# Nanobody replacements at the interface with tyrosine-protein kinase PtkA

The target was PtkA from Mycobacteriales: MTDTLVIFDLDGTLTDSAEGIVASFRHALDAVGAPVPDGDLVSMIVGPPMPHTLSRLGLGDRVDEAIAAYRADYTTRGWAMNRVFDGIPELLDDLRTAGVRLAVATSKAEPTAQRILEHFELHEHFEVIAGASPDGTRARKADVVARALELLGDVPERVLMIGDRAHDVEGAAEHGIDTVVVGWGYGREDFAGPDAARPAAHVATVDDLREVLGV

The starting nanobody (VHH) was: QVQLQESGGGLVQAGDSLRLSCTTSGSTSSIKEVGWFRQAPGEEREFGASITRSGIEIYADSVKGRFTISRDNAKNTVYLQMNSLKAEDTAVYYCAADPEFRFFNLREFEYWGQGTQVTVSS

The two are predicted to dock like this:
């Protein structure tokens, strides 16, 4: 294994971030006087780019204000309502020791992703941290993966995506990249049914992921 | 030394199912992954599916949703259940085993069986 890259999603894969995202989402809707949707907010809002999610709520003229309110709250309060999943720091260290190159590809805004990874002291494991652009022009997972590969420049022969949602599988597949889906994230319902995206593997725990990655 | 013996190949009609078996013997306690590969005439050998010692299943895009890999540890046997078979599934199917996990380089398994022919007629 002399030339391998593993690309990680952030929310639901490296970090357990749902509490902060939901808190800032509720703040944004309150700021524009909109009701919070019924149902499972985590599965609805954690993973996709937040501007896209807010644009779909029928807010009319208030969409830009809601986006701004979300970002203001998330960058001051919600970003810190976050934690690293158990076993992740050790996994990343062991992958680096084995000579595996590491990158992040996340639908979260790139500056915020950088800040989160620095806060948890994980940033130095990754050659590249690629995220959504603040202006919204790079928002799809496939576009973020493309940015990660561009920033690397010298892409290894073998590349693997690790993520928790269907869009991780779909976005990586646009680049011919296989995905291992983790069961500890937010995408359990994404993979039910006959038309669901099919990853190369599903793993339930970090120990199972270690087994698939050979560490 | 590890020995692998495939069985279950044969001639079937398109749309049929077939189950291949791979029995491992010898120094099997060191084996961490068993997989199935196939080779059609004139083509390179291609990964199909593998299963780790703990039961994690890995599938190539070409077989996802139609093939299922499983194992019976009491019998040292790994199965490939092939459903909805198509003419393009015609190939020699090889069982392979390895003492390490090979997810990123599935073509370099250490131990190989002799292969079993699967022929799917229309």
């Amino acid at each position: 294994m002399t030339d391998t890259l593993v690309i990680f999603d952030l929310d639901g894969t490296l970090t357990d971030s749902a509490e902060g995202i939901v808190a800032s989402f509720r703040h944004a809707l309150d700021a524009v006087g909109a009701p919070v949707p019924d149902g499972d907010l985590v599965s609805m809002i954690v993973g996709p780019p937040m501007p896209h999610t807010l644009s779909r709520l029928g807010l009319g003229d208030r969409v830009d204000e809601a986006i701004a309110a979300y970002r203001a709250d998330y960058t001051t309060r919600g970003w810190a309502m976050n934690r690293v999943f158990d076993g992740i720091p050790e996994l990343l260290d062991d992958l680096r020791t084995a000579g595996v190159r590491l990158a992040v590809a996340t639908s979260k805004a790139e500056p915020t992703a950088q800040r989160i990874l620095e806060h948890f002291e994980l940033h130095e494991h990754f050659e590249v941290i690629a995220g959504a652009s603040p202006d919204g022009t790079r928002a799809r997972k496939a576009d973020v993966v493309a940015r990660a590969l561009e920033l690397l420049g010298d892409v290894p022969e073998r590349v693997l995506m690790i993520g928790d949602r269907a869009h991780d599988v779909e976005g990586a597949a646009e680049h011919g990249i296989d995905t291992v889906v983790v069961g500890w994230g937010y995408g359990r319902e994404d993979f039910a049914g006959p038309d669901a995206a099919r990853p190369a593997a599903h793993v339930a725990t970090v120990d199972d992921l270690r087994e698939v990655l050979g560490v | 030394q590890v020995q692998l013996q495939e069985s279950g190949g044969g001639l079937v009609q398109a749309g049929d199912s077939l189950r291949l078996s791979c029995t491992t013997s010898g120094s099997t306690s060191s084996i961490k992954e068993v997989g199935w590969f196939r080779q059609a005439p004139g083509e390179e050998r291609e990964f199909g599916a593998s299963i780790t010692r703990s039961g994690i299943e890995i599938y190539a895009d070409s077989v996802k949703g139609r093939f299922t890999i499983s194992r019976d540890n009491a019998k040292n046997t790994v199965y490939l259940q092939m459903n909805s078979l198509k003419a393009e599934d015609t190939a020699v199917y090889y069982c392979a085993a390895d003492p390490e996990f090979r997810f990123f380089n599935l073509r370099e398994f250490e131990y190989w069986g002799q292969g079993t022919q699967v022929t799917v007629s229309s």

Every structure and outcome here was a computational prediction, and none came from an assay. Residues are numbered sequentially along each chain, without an antibody numbering scheme.

The site on PtkA combined an acidic helix face (D207, D208, E211) with a nonpolar patch around L160, V180, V212 and L213. In the nanobody's CDR2, T52 and S54 hydrogen-bonded to target E211, I56 lay against the helix, and Y59 paired its backbone with that of target A200. In CDR3, F101 rested on target E211 and G214, while F103 and F104 covered the nonpolar patch.

Each candidate was built from the incumbent, the best design so far, and compared with it. All replacements were in the nanobody.

## T52->F/I56->L/F104->Y/N105->G

This candidate underperformed the starting design in silico by a wide margin. It removed the hydroxyl that bonded to target E211, reshaped a helix contact, added a polar group to the ring covering target L160 and L213, and put a flexible glycine in CDR3. No reliable pose emerged, so no single replacement could be blamed.

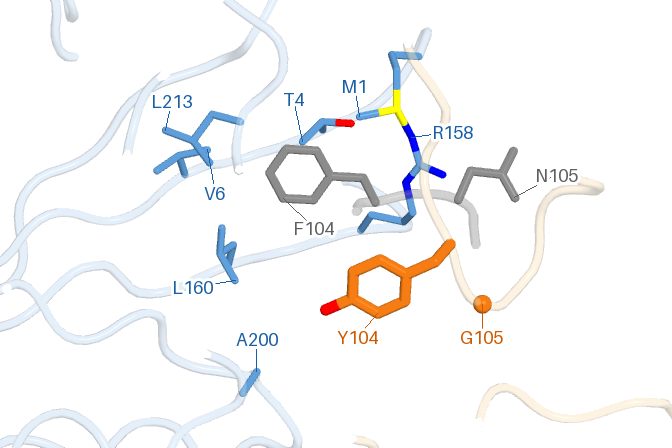
F104->Y/N105->G is laid onto the earlier pose near target R158, L160 and L213, with old side chains gray, new ones orange and target residues blue. Only one of the repeated predictions is pictured each time, with dashes for its possible hydrogen bonds; only those that persist from model to model count as bonds in the text.

## Y59->L

Leucine at this CDR2 position underperformed in silico. The backbone bond to target A200 survived, and binder F103 even gained a backbone hydrogen bond to target R158, so the contacts did not explain the loss.

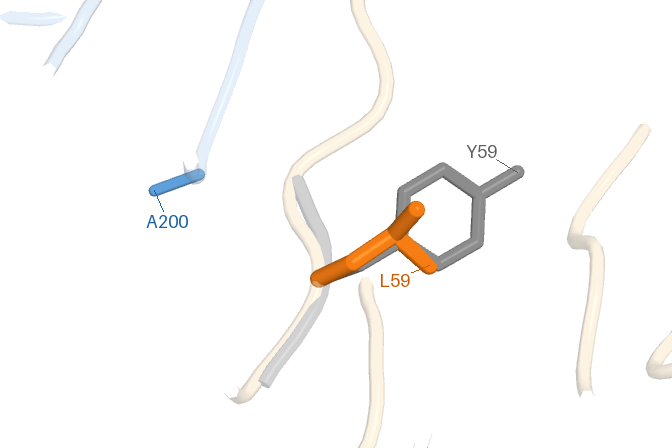
Y59->L is shown beside target A200.

## Y59->W

Tryptophan outperformed tyrosine in silico, and this candidate became the incumbent. Again the backbone bond to target A200 was unchanged. The order of tryptophan, tyrosine and leucine suggested that a large aromatic side chain helped, perhaps by supporting the nanobody's own strand.

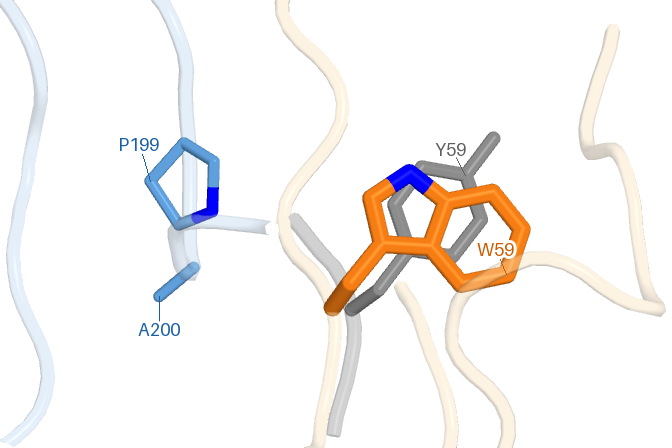
Y59->W appears with target P199 and A200.

## S54->A/I56->M/F103->T/F104->L

Together these replacements underperformed heavily in silico, and the complex could not be modelled with confidence. Alanine lacked the hydroxyl that had bonded to target E211, methionine altered the helix contact, and both rings over target L160 were gone. Lost nonpolar coverage was a plausible cause, though it was not isolated.

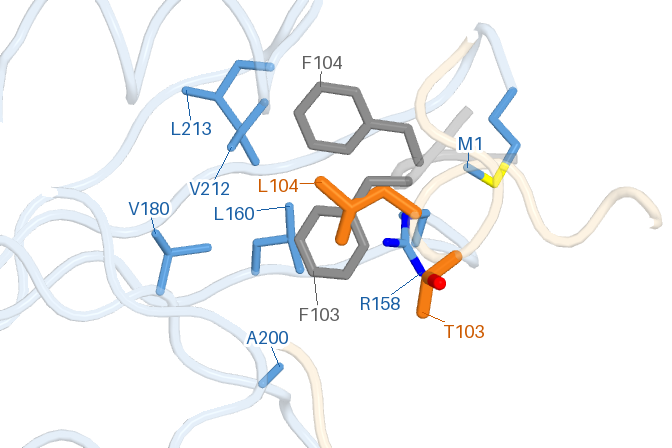
F103->T/F104->L is shown with target L160, V180, V212 and L213.

## I58->L

This isomer swap in CDR2 underperformed the incumbent in silico. Both residues only grazed target A200 and A201. Isoleucine branches at its beta carbon and favors extended backbone, so the cost may have arisen within the nanobody.

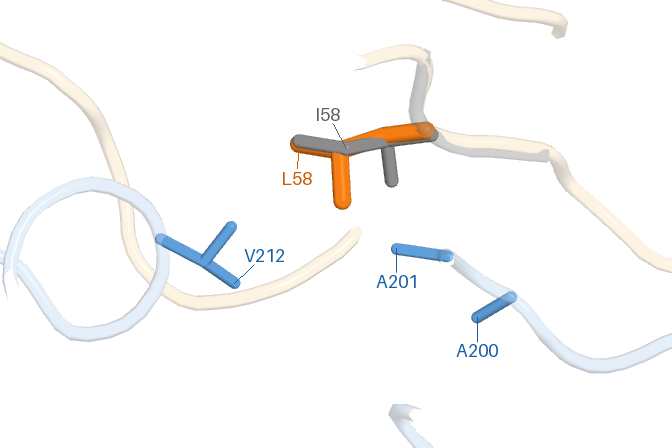
I58->L appears near target A200, A201 and V212.

## R53->Y/I56->D

The pair underperformed badly in silico and gave no dependable pose. Binder R53 had only brushed target E211, whereas I56 had sat against target V203, D208, E211 and V212. Aspartate was the likelier culprit, since it would bring negative charge to a partly nonpolar surface that was already acidic.

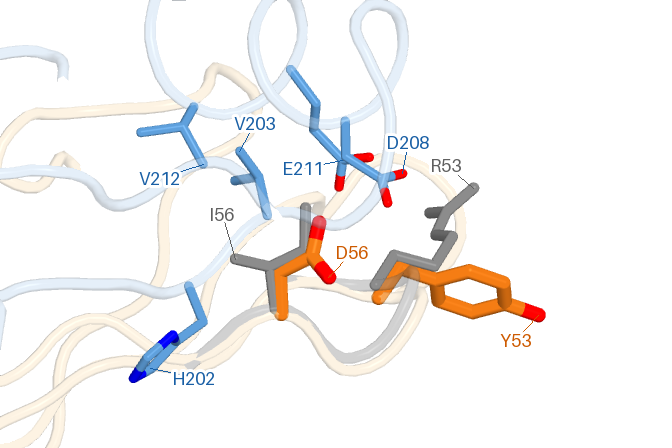
R53->Y/I56->D is superimposed on the earlier pose beside target V203, D208, E211 and V212.

## I56->L

Leucine alone at position 56 underperformed by a large margin in silico. It kept the contacts with target D208 and E211 but lost those with V203 and V212. Because the two isomers are similarly hydrophobic, this pointed to shape: isoleucine apparently fitted against the valines in a way leucine could not.

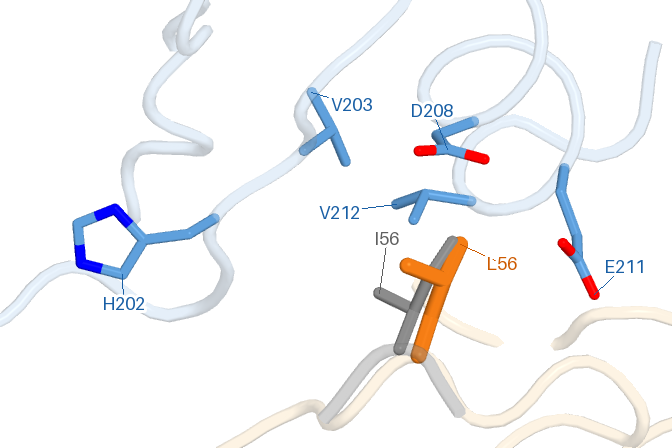
I56->L is shown against target V203, D208, E211 and V212.

## I58->P

With proline here, the candidate underperformed severely in silico and had no trustworthy placement. The faint contacts of I58 with target A200 and A201 were little to lose. More likely, proline's constrained backbone and missing amide hydrogen disturbed the strand that presented binder W59 to the target.

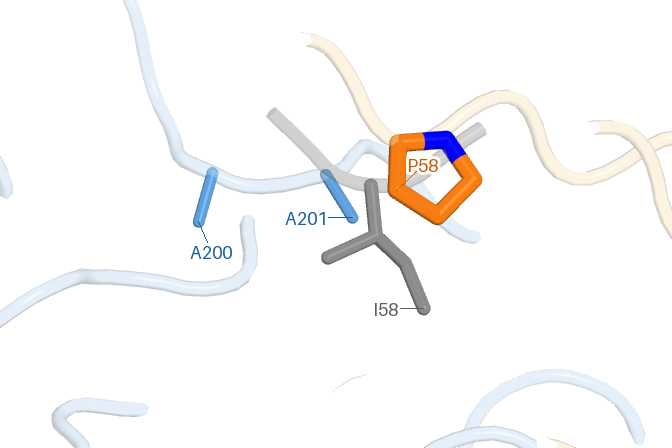
I58->P appears beside target A200 and A201.

## I58->A

Alanine also greatly underperformed isoleucine in silico. Its contact with target A200 and A201 was just as marginal, so the interface offered no explanation. The result fitted a structural role for the larger side chain.

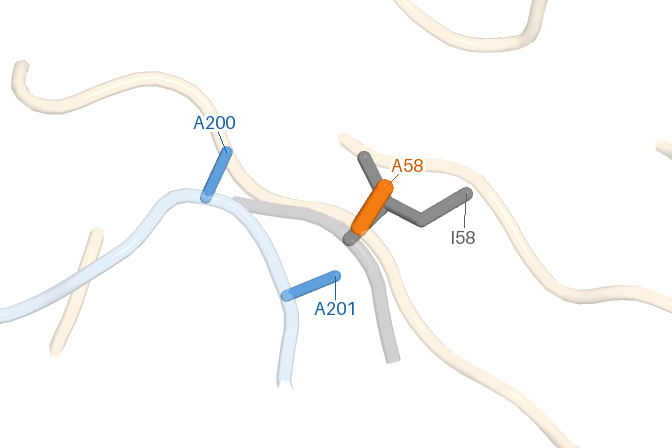
I58->A is drawn with target A200 and A201.

## I58->N/F101->V

This combination underperformed the incumbent in silico. Binder N58 only skimmed target A200. In CDR3, valine kept the contact with target E211 and exchanged G214 for V212, while binder F103 picked up target A201. Given the other results at position 58, asparagine was the natural suspect, but valine's own effect stayed unknown.

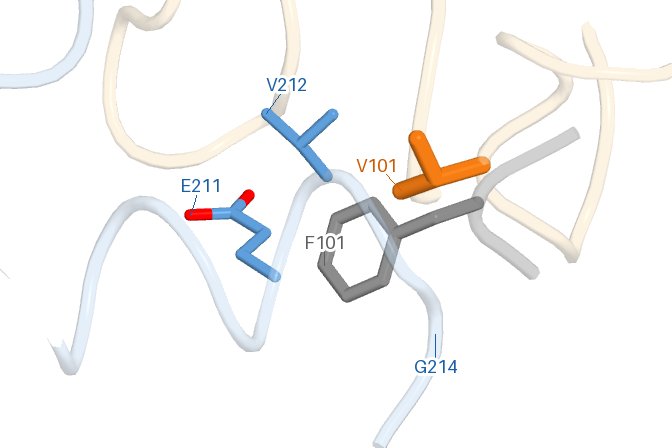
F101->V is shown with target E211, V212 and G214.

## S54->D

Aspartate at this CDR2 position underperformed serine in silico. It still touched target E211, but a hydrogen bond had given way to two neighboring negative charges. Repulsion from the acidic helix was the simplest reading.

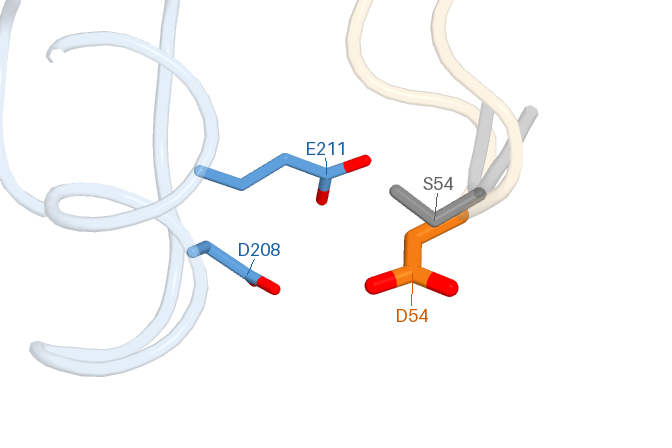
S54->D appears next to target D208 and E211.

## I56->L/E57->N/F101->W/L106->M

In silico, this set underperformed sharply, with no credible pose to inspect. Binder E57 and L106 had been peripheral, and tryptophan enlarged the ring that had rested on target E211 and G214. I56->L had been very costly alone and may have been enough to account for the result.

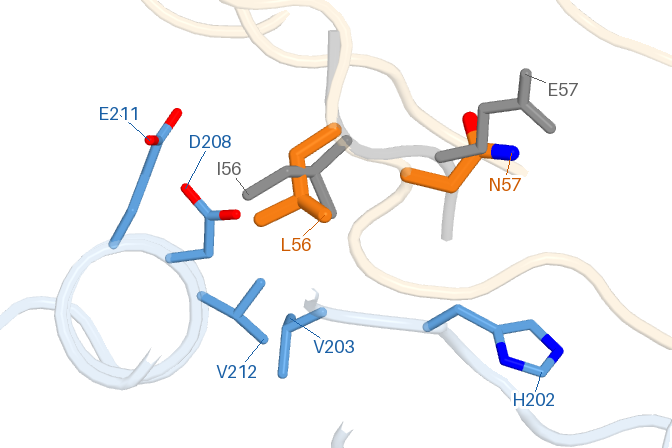
I56->L/E57->N is overlaid on the earlier pose near target H202, V203, D208 and V212.

## T52->L/S54->F/F103->L/L106->Y

This candidate underperformed by a long way in silico, and its placement was uncertain. Both CDR2 hydroxyls that bonded to target E211 became nonpolar groups, and the ring covering target L160, V180, A200 and V212 was lost. Either change could have hurt, as could the added bulk near target R158.

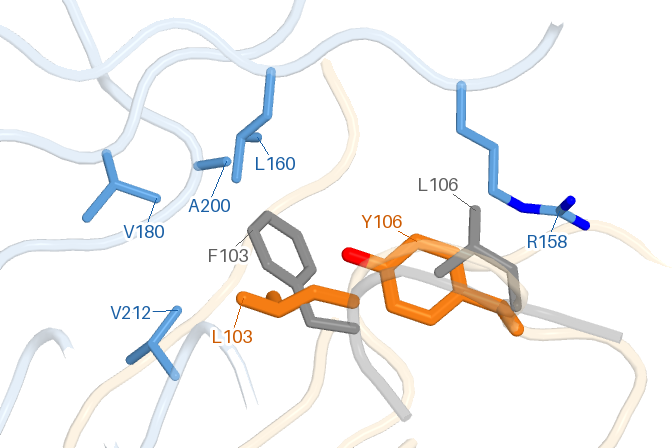
F103->L/L106->Y is shown with target R158, L160, V180 and V212.

## T52->A

Alanine roughly matched the incumbent in silico and was not carried forward. The hydrogen bond to target E211 disappeared, along with most of the packing there. Meanwhile, binder F103 gained a backbone-to-backbone bond with target V212 and lost contact with V180. Either the threonine bond was dispensable or this adjustment offset its loss.

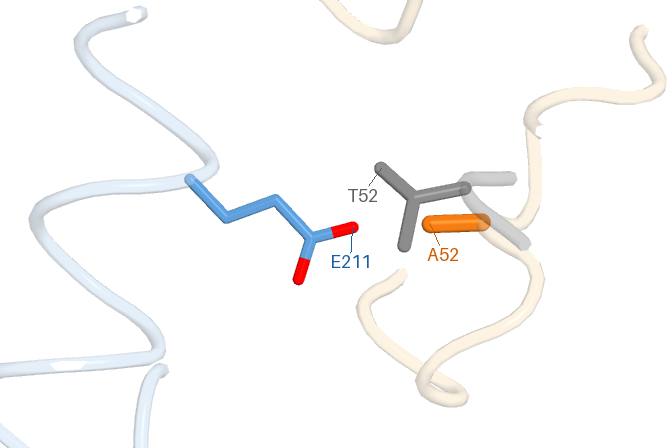
T52->A appears beside target E211.

## E57->Y/I58->D/F101->H/L106->N

These replacements underperformed drastically in silico and yielded no convincing complex. Of the original residues, only F101 had made substantial contact, with target E211 and G214. A more polar ring there may have mattered, as may aspartate at the sensitive position 58.

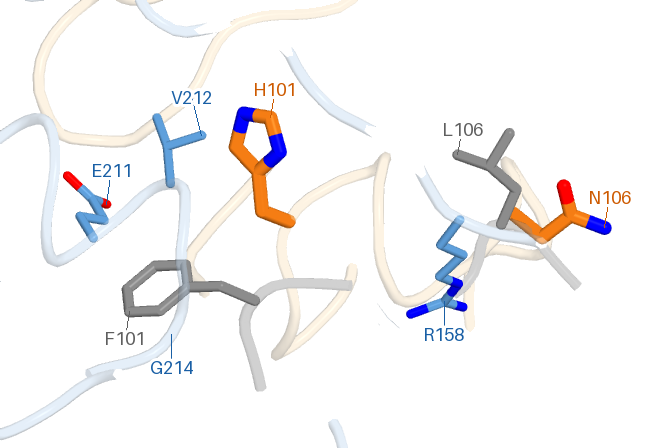
F101->H/L106->N is drawn with target R158, E211, V212 and G214.

## S54->R/F101->V

This pair outperformed the incumbent by a wide margin in silico, and both replacements were carried forward alongside W59. Where serine had bonded only to target E211, arginine formed a salt bridge with D208, lay against D207 and E211, and made a backbone hydrogen bond to E211. Valine again traded target G214 for V212, and binder I56 lost its contact with target E211.

A long, positive side chain suited the acidic helix, consistent with the opposite result for aspartate at position 54. Still, neither replacement was tested alone, so the gain belonged to the pair.

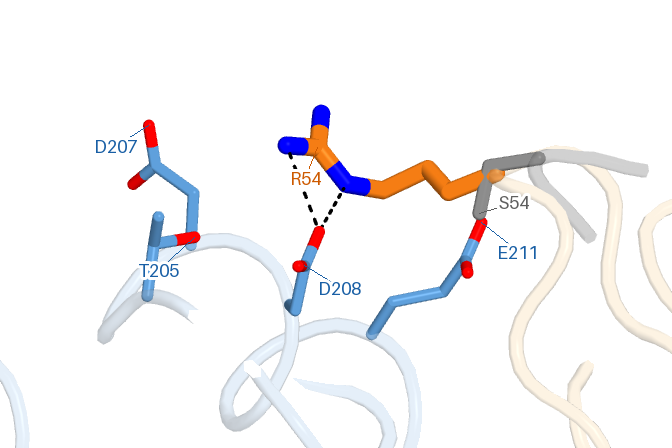
S54->R is shown with target T205, D207, D208 and E211.

## T52->S/R53->Y

Against the new incumbent, this candidate underperformed in silico. Serine kept the hydrogen bond to target E211 without threonine's packing, and tyrosine remained as peripheral as arginine had been.

Binder R54 gained a salt bridge to target E211 but lost its backbone bond there and its contact with D207. Binder V101 left target V212, while binder N105 gained a hydrogen bond to target R158. Looser packing along the helix may have outweighed the new polar contacts.

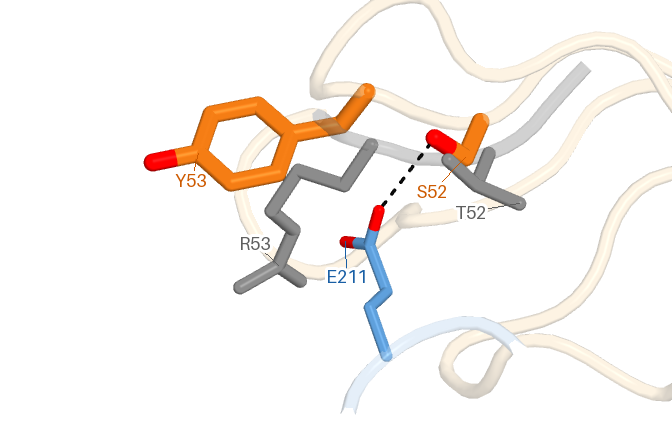
T52->S/R53->Y appears around target E211.

## R53->K/W59->Y/F104->I/R107->M

This set outperformed the incumbent in silico and took its place. Lysine turned a glancing contact with target E211 into a backbone hydrogen bond, and tyrosine retained the pairing with target A200. In CDR3, isoleucine kept target T4 and L213, exchanged V6 and L160 for V100, and added a backbone bond to T4. Methionine just reached target T2, whereas arginine had made no stable contact.

The contributions could not be separated. In particular, this did not show that returning to tyrosine helped, since tryptophan had won the direct comparison.

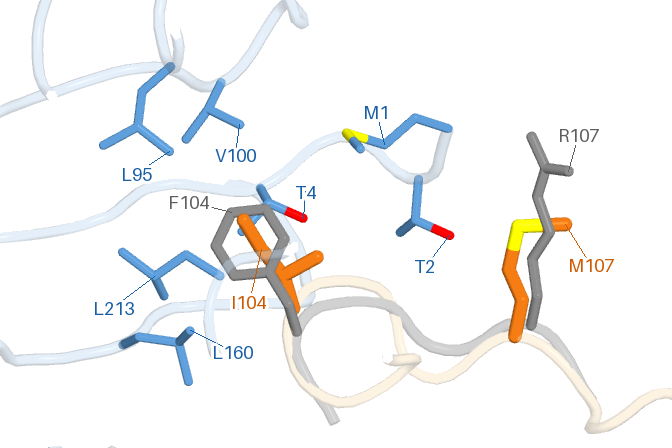
F104->I/R107->M is shown with target T2, T4, V100, L160 and L213.

## R53->K/S54->R/F101->V/F104->I/R107->M relative to the start

That candidate was the best overall. It far outperformed the starting design in silico and had a confidently predicted interface.

Its sequence was: QVQLQESGGGLVQAGDSLRLSCTTSGSTSSIKEVGWFRQAPGEEREFGASITKRGIEIYADSVKGRFTISRDNAKNTVYLQMNSLKAEDTAVYYCAADPEVRFINLMEFEYWGQGTQVTVSS

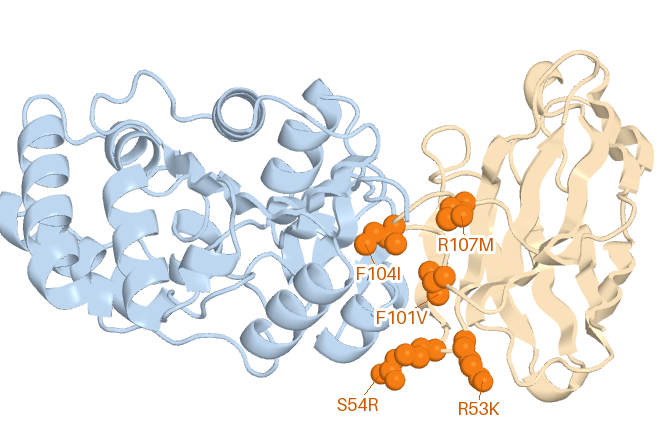
The whole final complex is shown with PtkA pale blue, the nanobody pale orange and side chains that differ from the start as orange spheres.

## What the predictions favored against PtkA

At the target's acidic helix, the predictions favored complementary charge and closely fitting nonpolar side chains. Binder R54 reached target D208, while binder I56 and V101 met target V212. Aspartate at 54 and even leucine at 56 were choices to avoid, whereas position 52 tolerated alanine.

Along the CDR2 strand, they favored isoleucine at 58 despite its minimal contact, with proline and alanine especially costly. An aromatic residue was preferred at 59, whose backbone paired with target A200.

Over the nonpolar patch, the favored design kept binder F103 on target L160, V180, A200 and V212, with a hydrophobic residue at 104 against target T4 and L213. Isoleucine served at 104, while both candidates that replaced F103 had much poorer predicted binding. That argued for keeping the ring at 103, although neither position was ever changed alone.